Designing a nanobody against a dehydratase

The target is hydroxymyristoyl-ACP dehydratase from Bacteroidaceae: MLLENFYKIIHIKEREDGKQEIEIELNPGHVLYQGHFPGQPVVPGVCTLQIIKESAEQIASQPLQYVQIASSKFLSAINPLETPLLQLFIRLEKTEEHLFKLQAEGICNGKEFIKLKAVLMASKYQ

The starting nanobody, numbered sequentially, is: QVQLQESGGGLVQAGGSLRLSCAASGSISDIDEAGWYRQAPGKQREFVAISIAGLDLYAGSVKGRFTISRDNAKNTVYLQMNSLEPEDTAVYYCNVDIDFKEYWGQGTQVTVSA

Predicted structure:
């Protein structure tokens, strides 16, 4: 899990095109925002990557980790006080044993905030 | 806009080899992903091979027999198919992803006879 009480998943819905739609509610009162940034909270980009990974873990029903990010675009900043709701659209395709291709997009307040293509691996202990 | 054209399909006896080519109308040196998928009659399209983030990944049924590659100078993606089996019979599609846009070819038929 990311930081305690950072967000929660509201809904997961499978679309007809095979993507999963995930609705996220951020916690705008999270202590992290006291330092990032005082008076103007912004969701850190690394947290959005973690939220996407944890959403993919829900879809796959197992722990995952990033193996490699093929491409990413951070398209807009998120102020959780203004727009605490995120929509994610995730396609997770099993490829080789224990490997998954991830394709994700994030929308906040009608604007894209991230586009991501990556390879994930089942995190079985180690 | 990128257009893709597959070629190299055909009829081959089991145990034989084919090399599929996927010619792109533009440069493929900046692609995020290149891949091959196949669809047999009455079945869903299935993953065969992809090249992504410096990794080449294969479906279990073709691993060790098929090899994906590309030649950036010719703007072409390849699938070398060896030790072909009748179960490999399908229409094979290439695809590429450039700047989060996905492009697909029209497909080429591969038929493997016993």
């Amino acid at each position: 899990m990311l930081l305690e009480n950072f967000y929660k998943i509201i809904h997961i819905k499978e679309r007809e095109d095979g993507k999963q739609e995930i609705e996220i509610e951020l916690n705008p009162g999270h202590v992290l925002y006291q330092g990032h940034f005082p008076g103007q909270p912004v969701v850190p980009g690394v947290c959005t990557l973690q939220i996407i990974k944890e959403s993919a873990e829900q879809i796959a029903s197992q722990p995952l980790q990033y193996v490699q990010i093929a491409s990413s675009k951070f398209l807009s900043a998120i102020n959780p006080l203004e727009t605490p709701l995120l929509q994610l659209f995730i396609r997770l395709e099993k490829t080789e044993e224990h490997l998954f291709k991830l394709q994700a997009e994030g929308i906040c307040n009608g604007k894209e905030f991230i586009k991501l293509k990556a390879v994930l691996m089942a995190s079985k202990y180690q | 806009q990128v257009q893709l054209q597959e070629s190299g399909g055909g009829l081959v006896q089991a145990g034989g080899s084919l090399r599929l080519s996927c010619a792109a109308s533009g440069s493929i040196s900046d692609i995020d992903e290149a891949g091959w998928y196949r669809q047999a009659p009455g079945k869903q399209r299935e993953f065969v091979a992809i090249s992504i983030a410096g990794l080449d990944l294969y479906a279990g049924s073709v691993k060790g027999r098929f090899t994906i590659s590309r030649d950036n100078a010719k703007n072409t993606v390849y699938l070398q198919m060896n030790s072909l089996e009748p179960e490999d019979t399908a229409v094979y599609y290439c695809n590429v992803d450039i700047d989060f846009k996905e492009y697909w070819g029209q497909g080429t038929q591969v038929t493997v006879s016993a």

Every structure and outcome here is computed, and none is measured.

Problem. The first candidate applies L57V and Y58E to CDR2 of the starting design, our parent. Binder L57 rests against target T95 and E96, and binder Y58 makes a backbone hydrogen bond to that same E96. Briefly, what happens to predicted binding?

Solution. It suffers badly, so the parent stays. No reliable pose emerges. Valine may fall short of the surface, or glutamate may repel target E96.

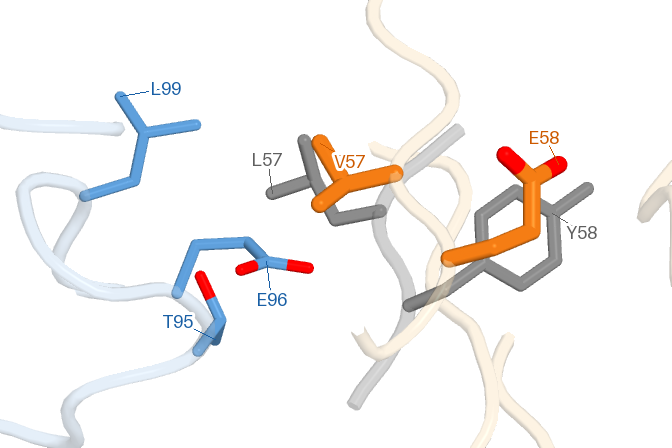
L57V and Y58E beside target T95, E96 and L99, with old side chains gray, new ones orange and target residues blue. The close-ups each come from a single predicted structure, whose polar contacts are dashed; the text goes by what most predictions agree on, which may be fewer bonds.

Problem. G54Q gives a side chain to a CDR2 glycine with no steady target contact. Which is predicted to bind more tightly, candidate or parent?

Solution. Neither; they look about equivalent, and we keep glycine. The glutamine gains packing and a backbone hydrogen bond with target Q68, so added contacts need not bring added benefit.

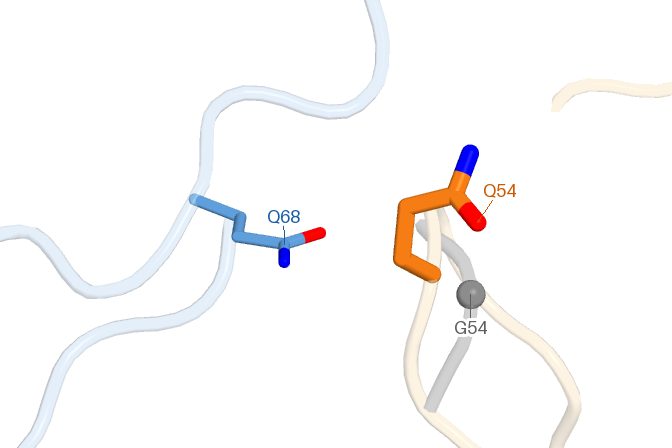
G54Q beside target Q68.

Problem. In CDR3, binder F100 lies against target S71, K73, K115 and L116. True or false: F100L favors predicted binding.

Solution. False; it disfavors it, and the edit is dropped. The pose becomes uncertain. A flat ring probably covers this surface, including the lysines' hydrocarbon stems, better than leucine can.

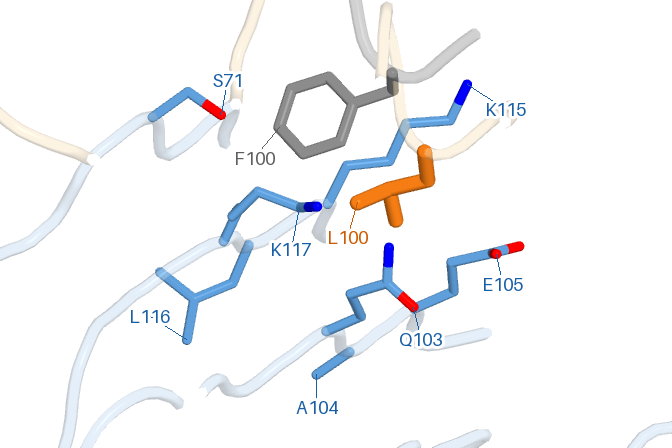
F100L with target S71, K115, L116 and K117.

Problem. Binder D32 in CDR1 grazes target A70, S71 and K117, while binder I50 in CDR2 leans on target K101. Might D32N with I50V weaken predicted binding?

Solution. They strengthen it, in fact, and this candidate becomes the parent. The asparagine hydrogen-bonds to target S71, while the valine only brushes target K101. Binder Y37 and F100 also gain packing on target E93 and S72, respectively. The new hydrogen bond may help, but neither edit is tested alone.

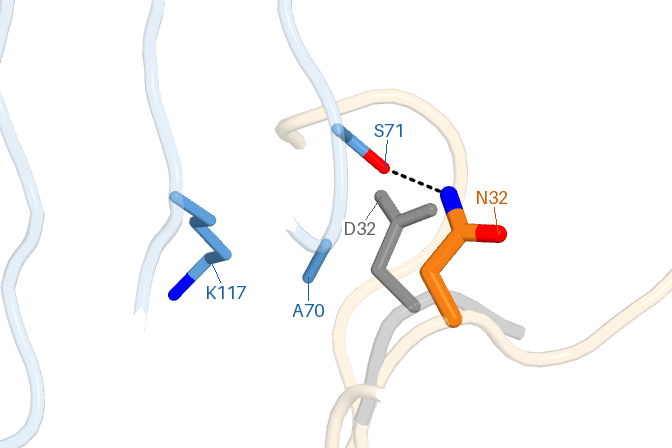
D32N with target A70, S71 and K117.

Problem. Binder E33 forms salt bridges with target K101 and K117, and binder D97 with the latter. Is predicted binding worse after E33R and D97H?

Solution. Yes, far worse, and both edits are discarded. The binder has no dependable placement. The likely cause is that two acids facing lysines are gone, one replaced by a repelling positive charge.

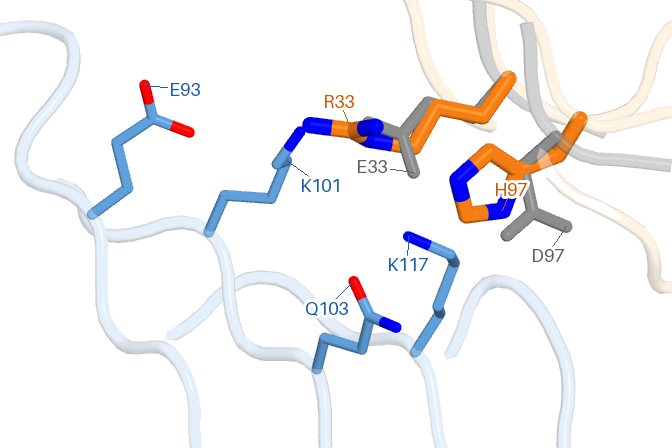
E33R and D97H overlaid on the parent's pose, with target E93, K101, Q103 and K117.

Problem. Binder L57 touches target T95 and E96, and binder D99 pairs with target K73. What do L57Y and D99G do to modelled binding?

Solution. They impair it severely, and the parent stands. With the pose unresolved, we can only suspect crowding by tyrosine, the missing salt bridge, or a CDR3 loosened by glycine.

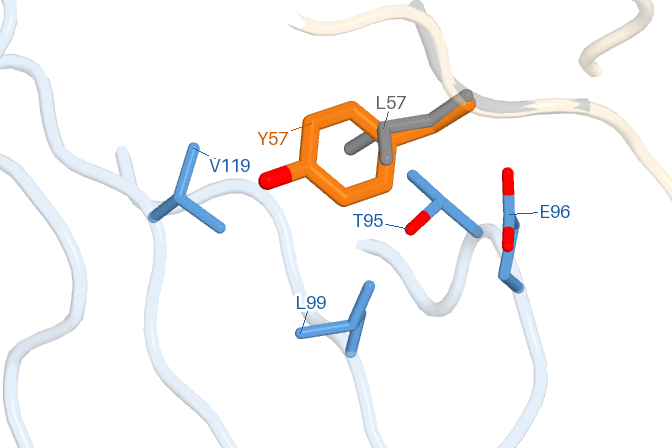
L57Y overlaid on the parent's pose, with target T95, E96, L99 and V119.

Problem. Y58D alone replaces the tyrosine that has a backbone hydrogen bond to target E96. Compare candidate and parent: which is expected to bind more tightly?

Solution. The parent, by far, and it stays. The candidate finds no convincing pose. As with the earlier glutamate, an acid here may be repelled by target E96, or the ring may support the loop.

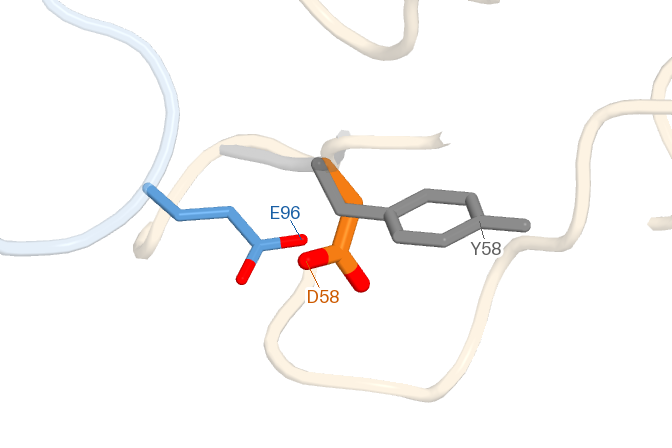
Y58D overlaid on the parent's pose, beside target E96.

Problem. L57R puts a positive charge where binder leucine meets target T95 and E96. True or false: this favors computed binding.

Solution. False; it strongly disfavors it, and leucine remains. No trustworthy pose appears, despite the nearby acid. Together with the valine and tyrosine candidates, this suggests that leucine's nonpolar shape matters here.

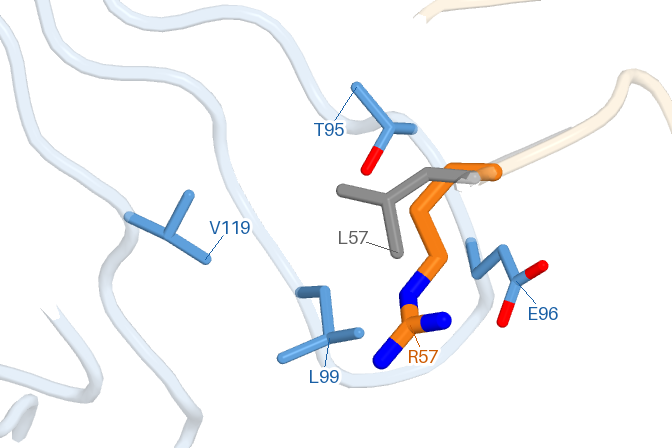
L57R with target T95, E96, L99 and V119.

Problem. Binder D56 in CDR2 only skims target E96. Could you tell me whether D56S makes a weaker binder in the prediction?

Solution. It makes a stronger predicted binder, and the edit joins the parent. Serine also just skims target E96, while packing on target K101 passes from binder I52 to V50. These contacts hardly explain the gain, though removing a negative charge near a glutamate may ease repulsion.

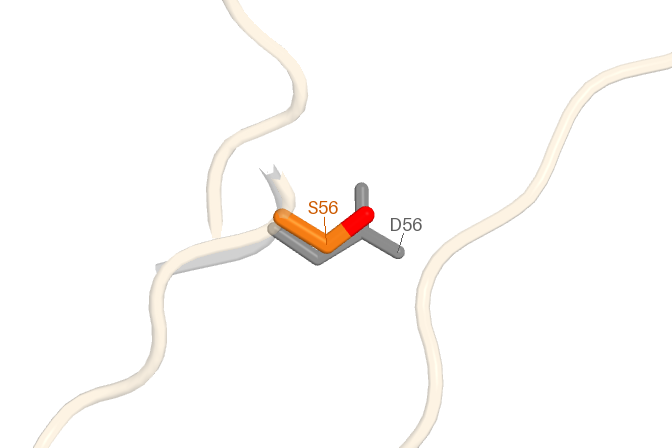
D56S, with no target residue close enough to draw.

Problem. Binder I52 in CDR2 sits on target A70 and V119. Is modelled binding worse after I52H?

Solution. Yes, much worse, so isoleucine stays. The pose is unreliable. A polar imidazole presumably matches these two nonpolar side chains poorly.

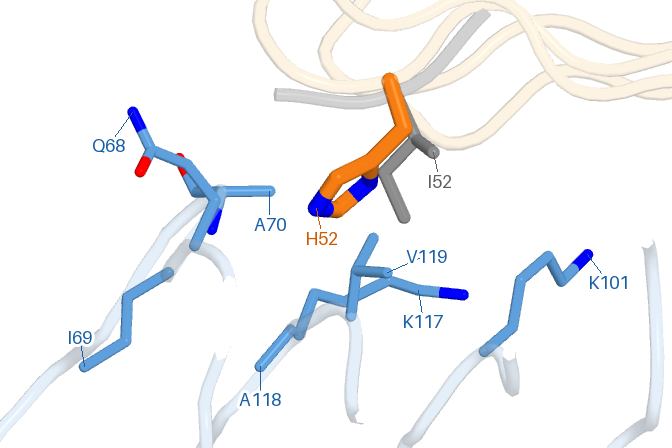
I52H overlaid on the parent's pose, with target A70, K101, K117 and V119.

Problem. Binder L55, also in CDR2, covers target V119. How does L55S affect predicted binding?

Solution. Badly; the loss is large, and we keep leucine. Serine makes no lasting contact. Binder I52 regains target K101, but binder V50 loses it and binder N32 loses packing on target K117. Uncovering the target's valine probably sacrifices useful hydrophobic burial.

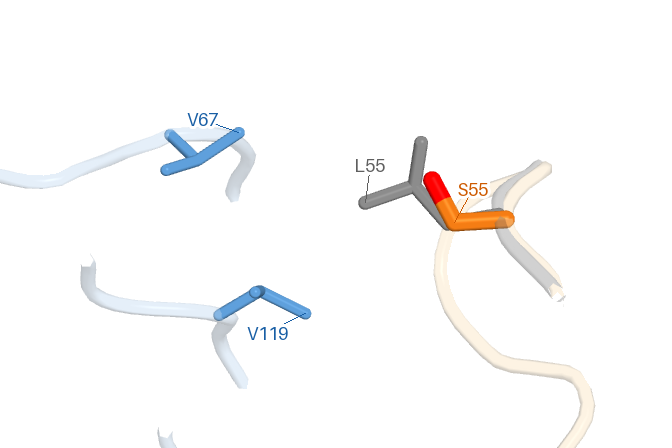
L55S with target V67 and V119.

Problem. D30S and E33D both alter CDR1. Binder D30 has no steady partner, while binder E33 both packs and forms salt bridges with target K101 and K117. Which has the tighter predicted binding, candidate or parent?

Solution. The candidate, which becomes the parent. Serine stays clear of the target, and aspartate keeps both salt bridges without the packing. Binder N32 shifts its packing from target K117 to S71, and binder I52 replaces V50 against target K101. A shorter acid may fit better, or shedding the other charge may help; we cannot separate the two.

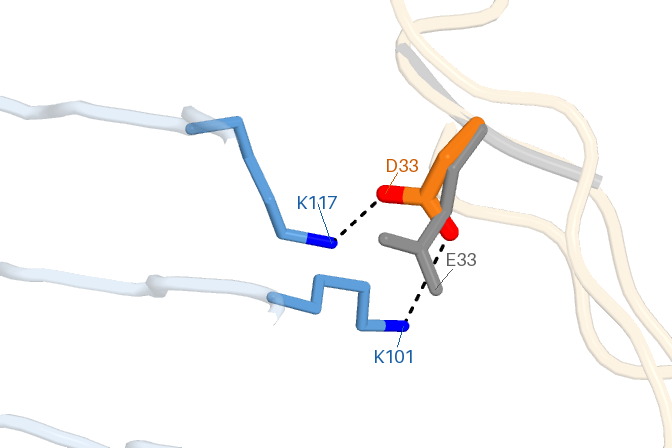
E33D with target K101 and K117.

Problem. Binder S56 lightly touches target E96, and binder N95 in CDR3 scarcely reaches target K101. True or false: S56A with N95L favors modelled binding.

Solution. False; it falls sharply, and neither edit is kept. Alanine has no steady contact, and leucine meets target F37 and P38, outside the usual site. The added hydrophobic group may encourage another placement, though the alanine could share the blame.

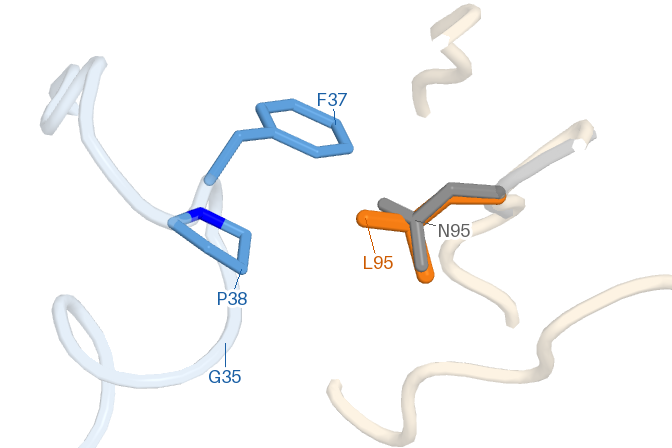
N95L with target G35, F37 and P38, the parent overlaid on the new pose.

Problem. In CDR2, binder A53 nestles against target Q68 and A70, and binder L55 against target V119. Might A53L with L55V weaken computed binding?

Solution. Yes, greatly, and the parent is unchanged. No clear pose forms. Leucine may be too bulky for the alanine's place, and valine, like serine before it, may be too short at binder position 55.

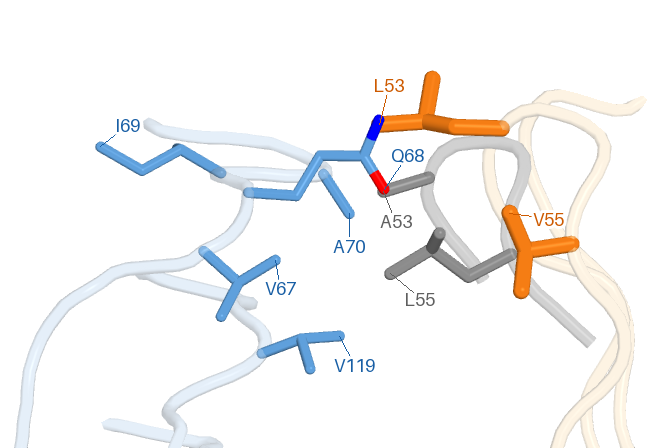
A53L and L55V with target V67, Q68, A70 and V119.

Problem. Binder I52 now contacts target A70, K101 and V119, and binder F100 spans target S71, S72, K73, K115 and L116. Is predicted binding worse after I52V and F100M?

Solution. Yes, far worse, and both are dropped. The pose changes, with valine on target H36, F37 and V42, and methionine on target L32 and P44. Altering two anchors together may leave too little to hold the original site.

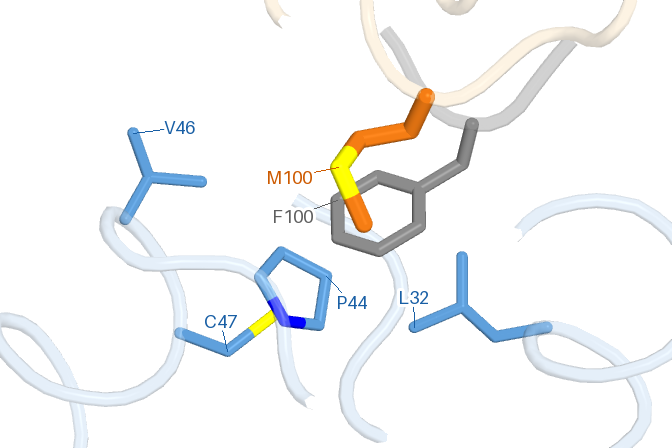
F100M with target L32, P44, V46 and C47, the parent overlaid on the new pose.

Problem. F100V alone replaces that same ring, which reaches from target S71 across to K115 and L116. Briefly, what is the effect on expected binding?

Solution. It is greatly impaired, so phenylalanine stays. Valine retains only target K115, and binder N32 loses its hydrogen bond and packing with target S71. The ring seems both to cover the surface and to steady neighboring contacts.

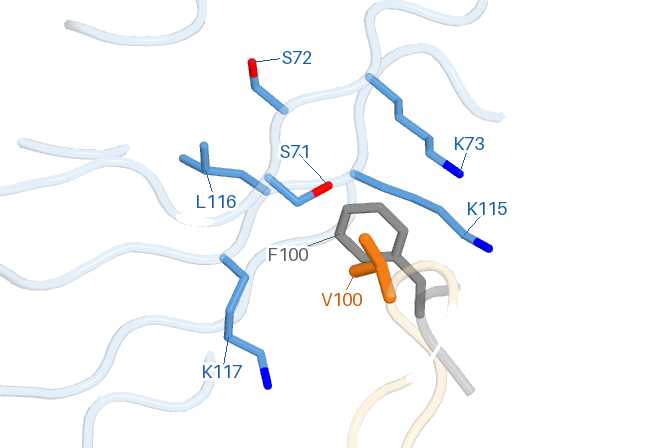
F100V with target S71, S72, K73, K115 and L116.

Problem. F100Y adds a hydroxyl to the ring lying on those target strands, while E102W enlarges a CDR3 residue that grazes target R91. Which is modelled to bind more tightly, candidate or parent?

Solution. The parent, by a wide margin, and we keep it. The candidate cannot be placed with confidence. The hydroxyl may be costly to bury, or tryptophan may fit poorly where an acid lay near arginine.

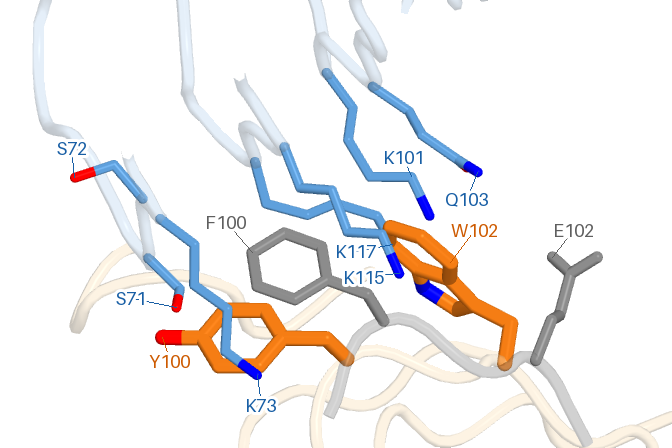
F100Y and E102W overlaid on the parent's pose, with target S71, K73, K115 and K117.

The best design carries D30S, D32N, E33D, I50V and D56S. It has a confidently modelled interface and is predicted to bind far better than the start.

Its sequence is: QVQLQESGGGLVQAGGSLRLSCAASGSISSINDAGWYRQAPGKQREFVAVSIAGLSLYAGSVKGRFTISRDNAKNTVYLQMNSLEPEDTAVYYCNVDIDFKEYWGQGTQVTVSA

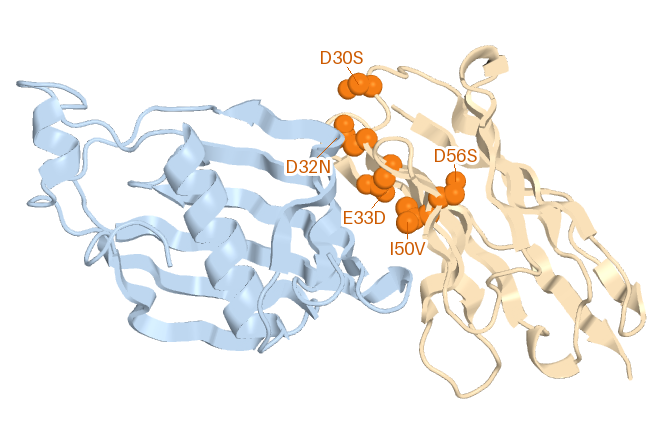
The final complex, target pale blue and binder pale orange, with side chains that differ from the start as orange spheres.

So what does this target want? The predictions favor a binder that lays well-fitted nonpolar side chains across its strands. That means phenylalanine at binder position 100 over target S71 to K73, K115 and L116, and a CDR2 cluster of I52, A53, L55 and L57 over target Q68, A70, T95 and V119.

Around this packing, they favor complementary charges: binder D33 facing target K101 and K117, binder D97 facing target K117, binder D99 facing target K73, and binder K63 facing target E96. Binder N32, Y37 and Y58 add hydrogen bonds to target S71, E93 and E96, respectively, and framework F47 rests on target E93 and T95. Several of these roles are inferred only from the structure or from paired edits.

The predictions disfavor smaller aliphatic residues at binder position 100, polar or charged replacements at 52, 55 and 57, and acids at 56 or 58, near target E96. Giving up the acids that face the target's lysines also looks costly.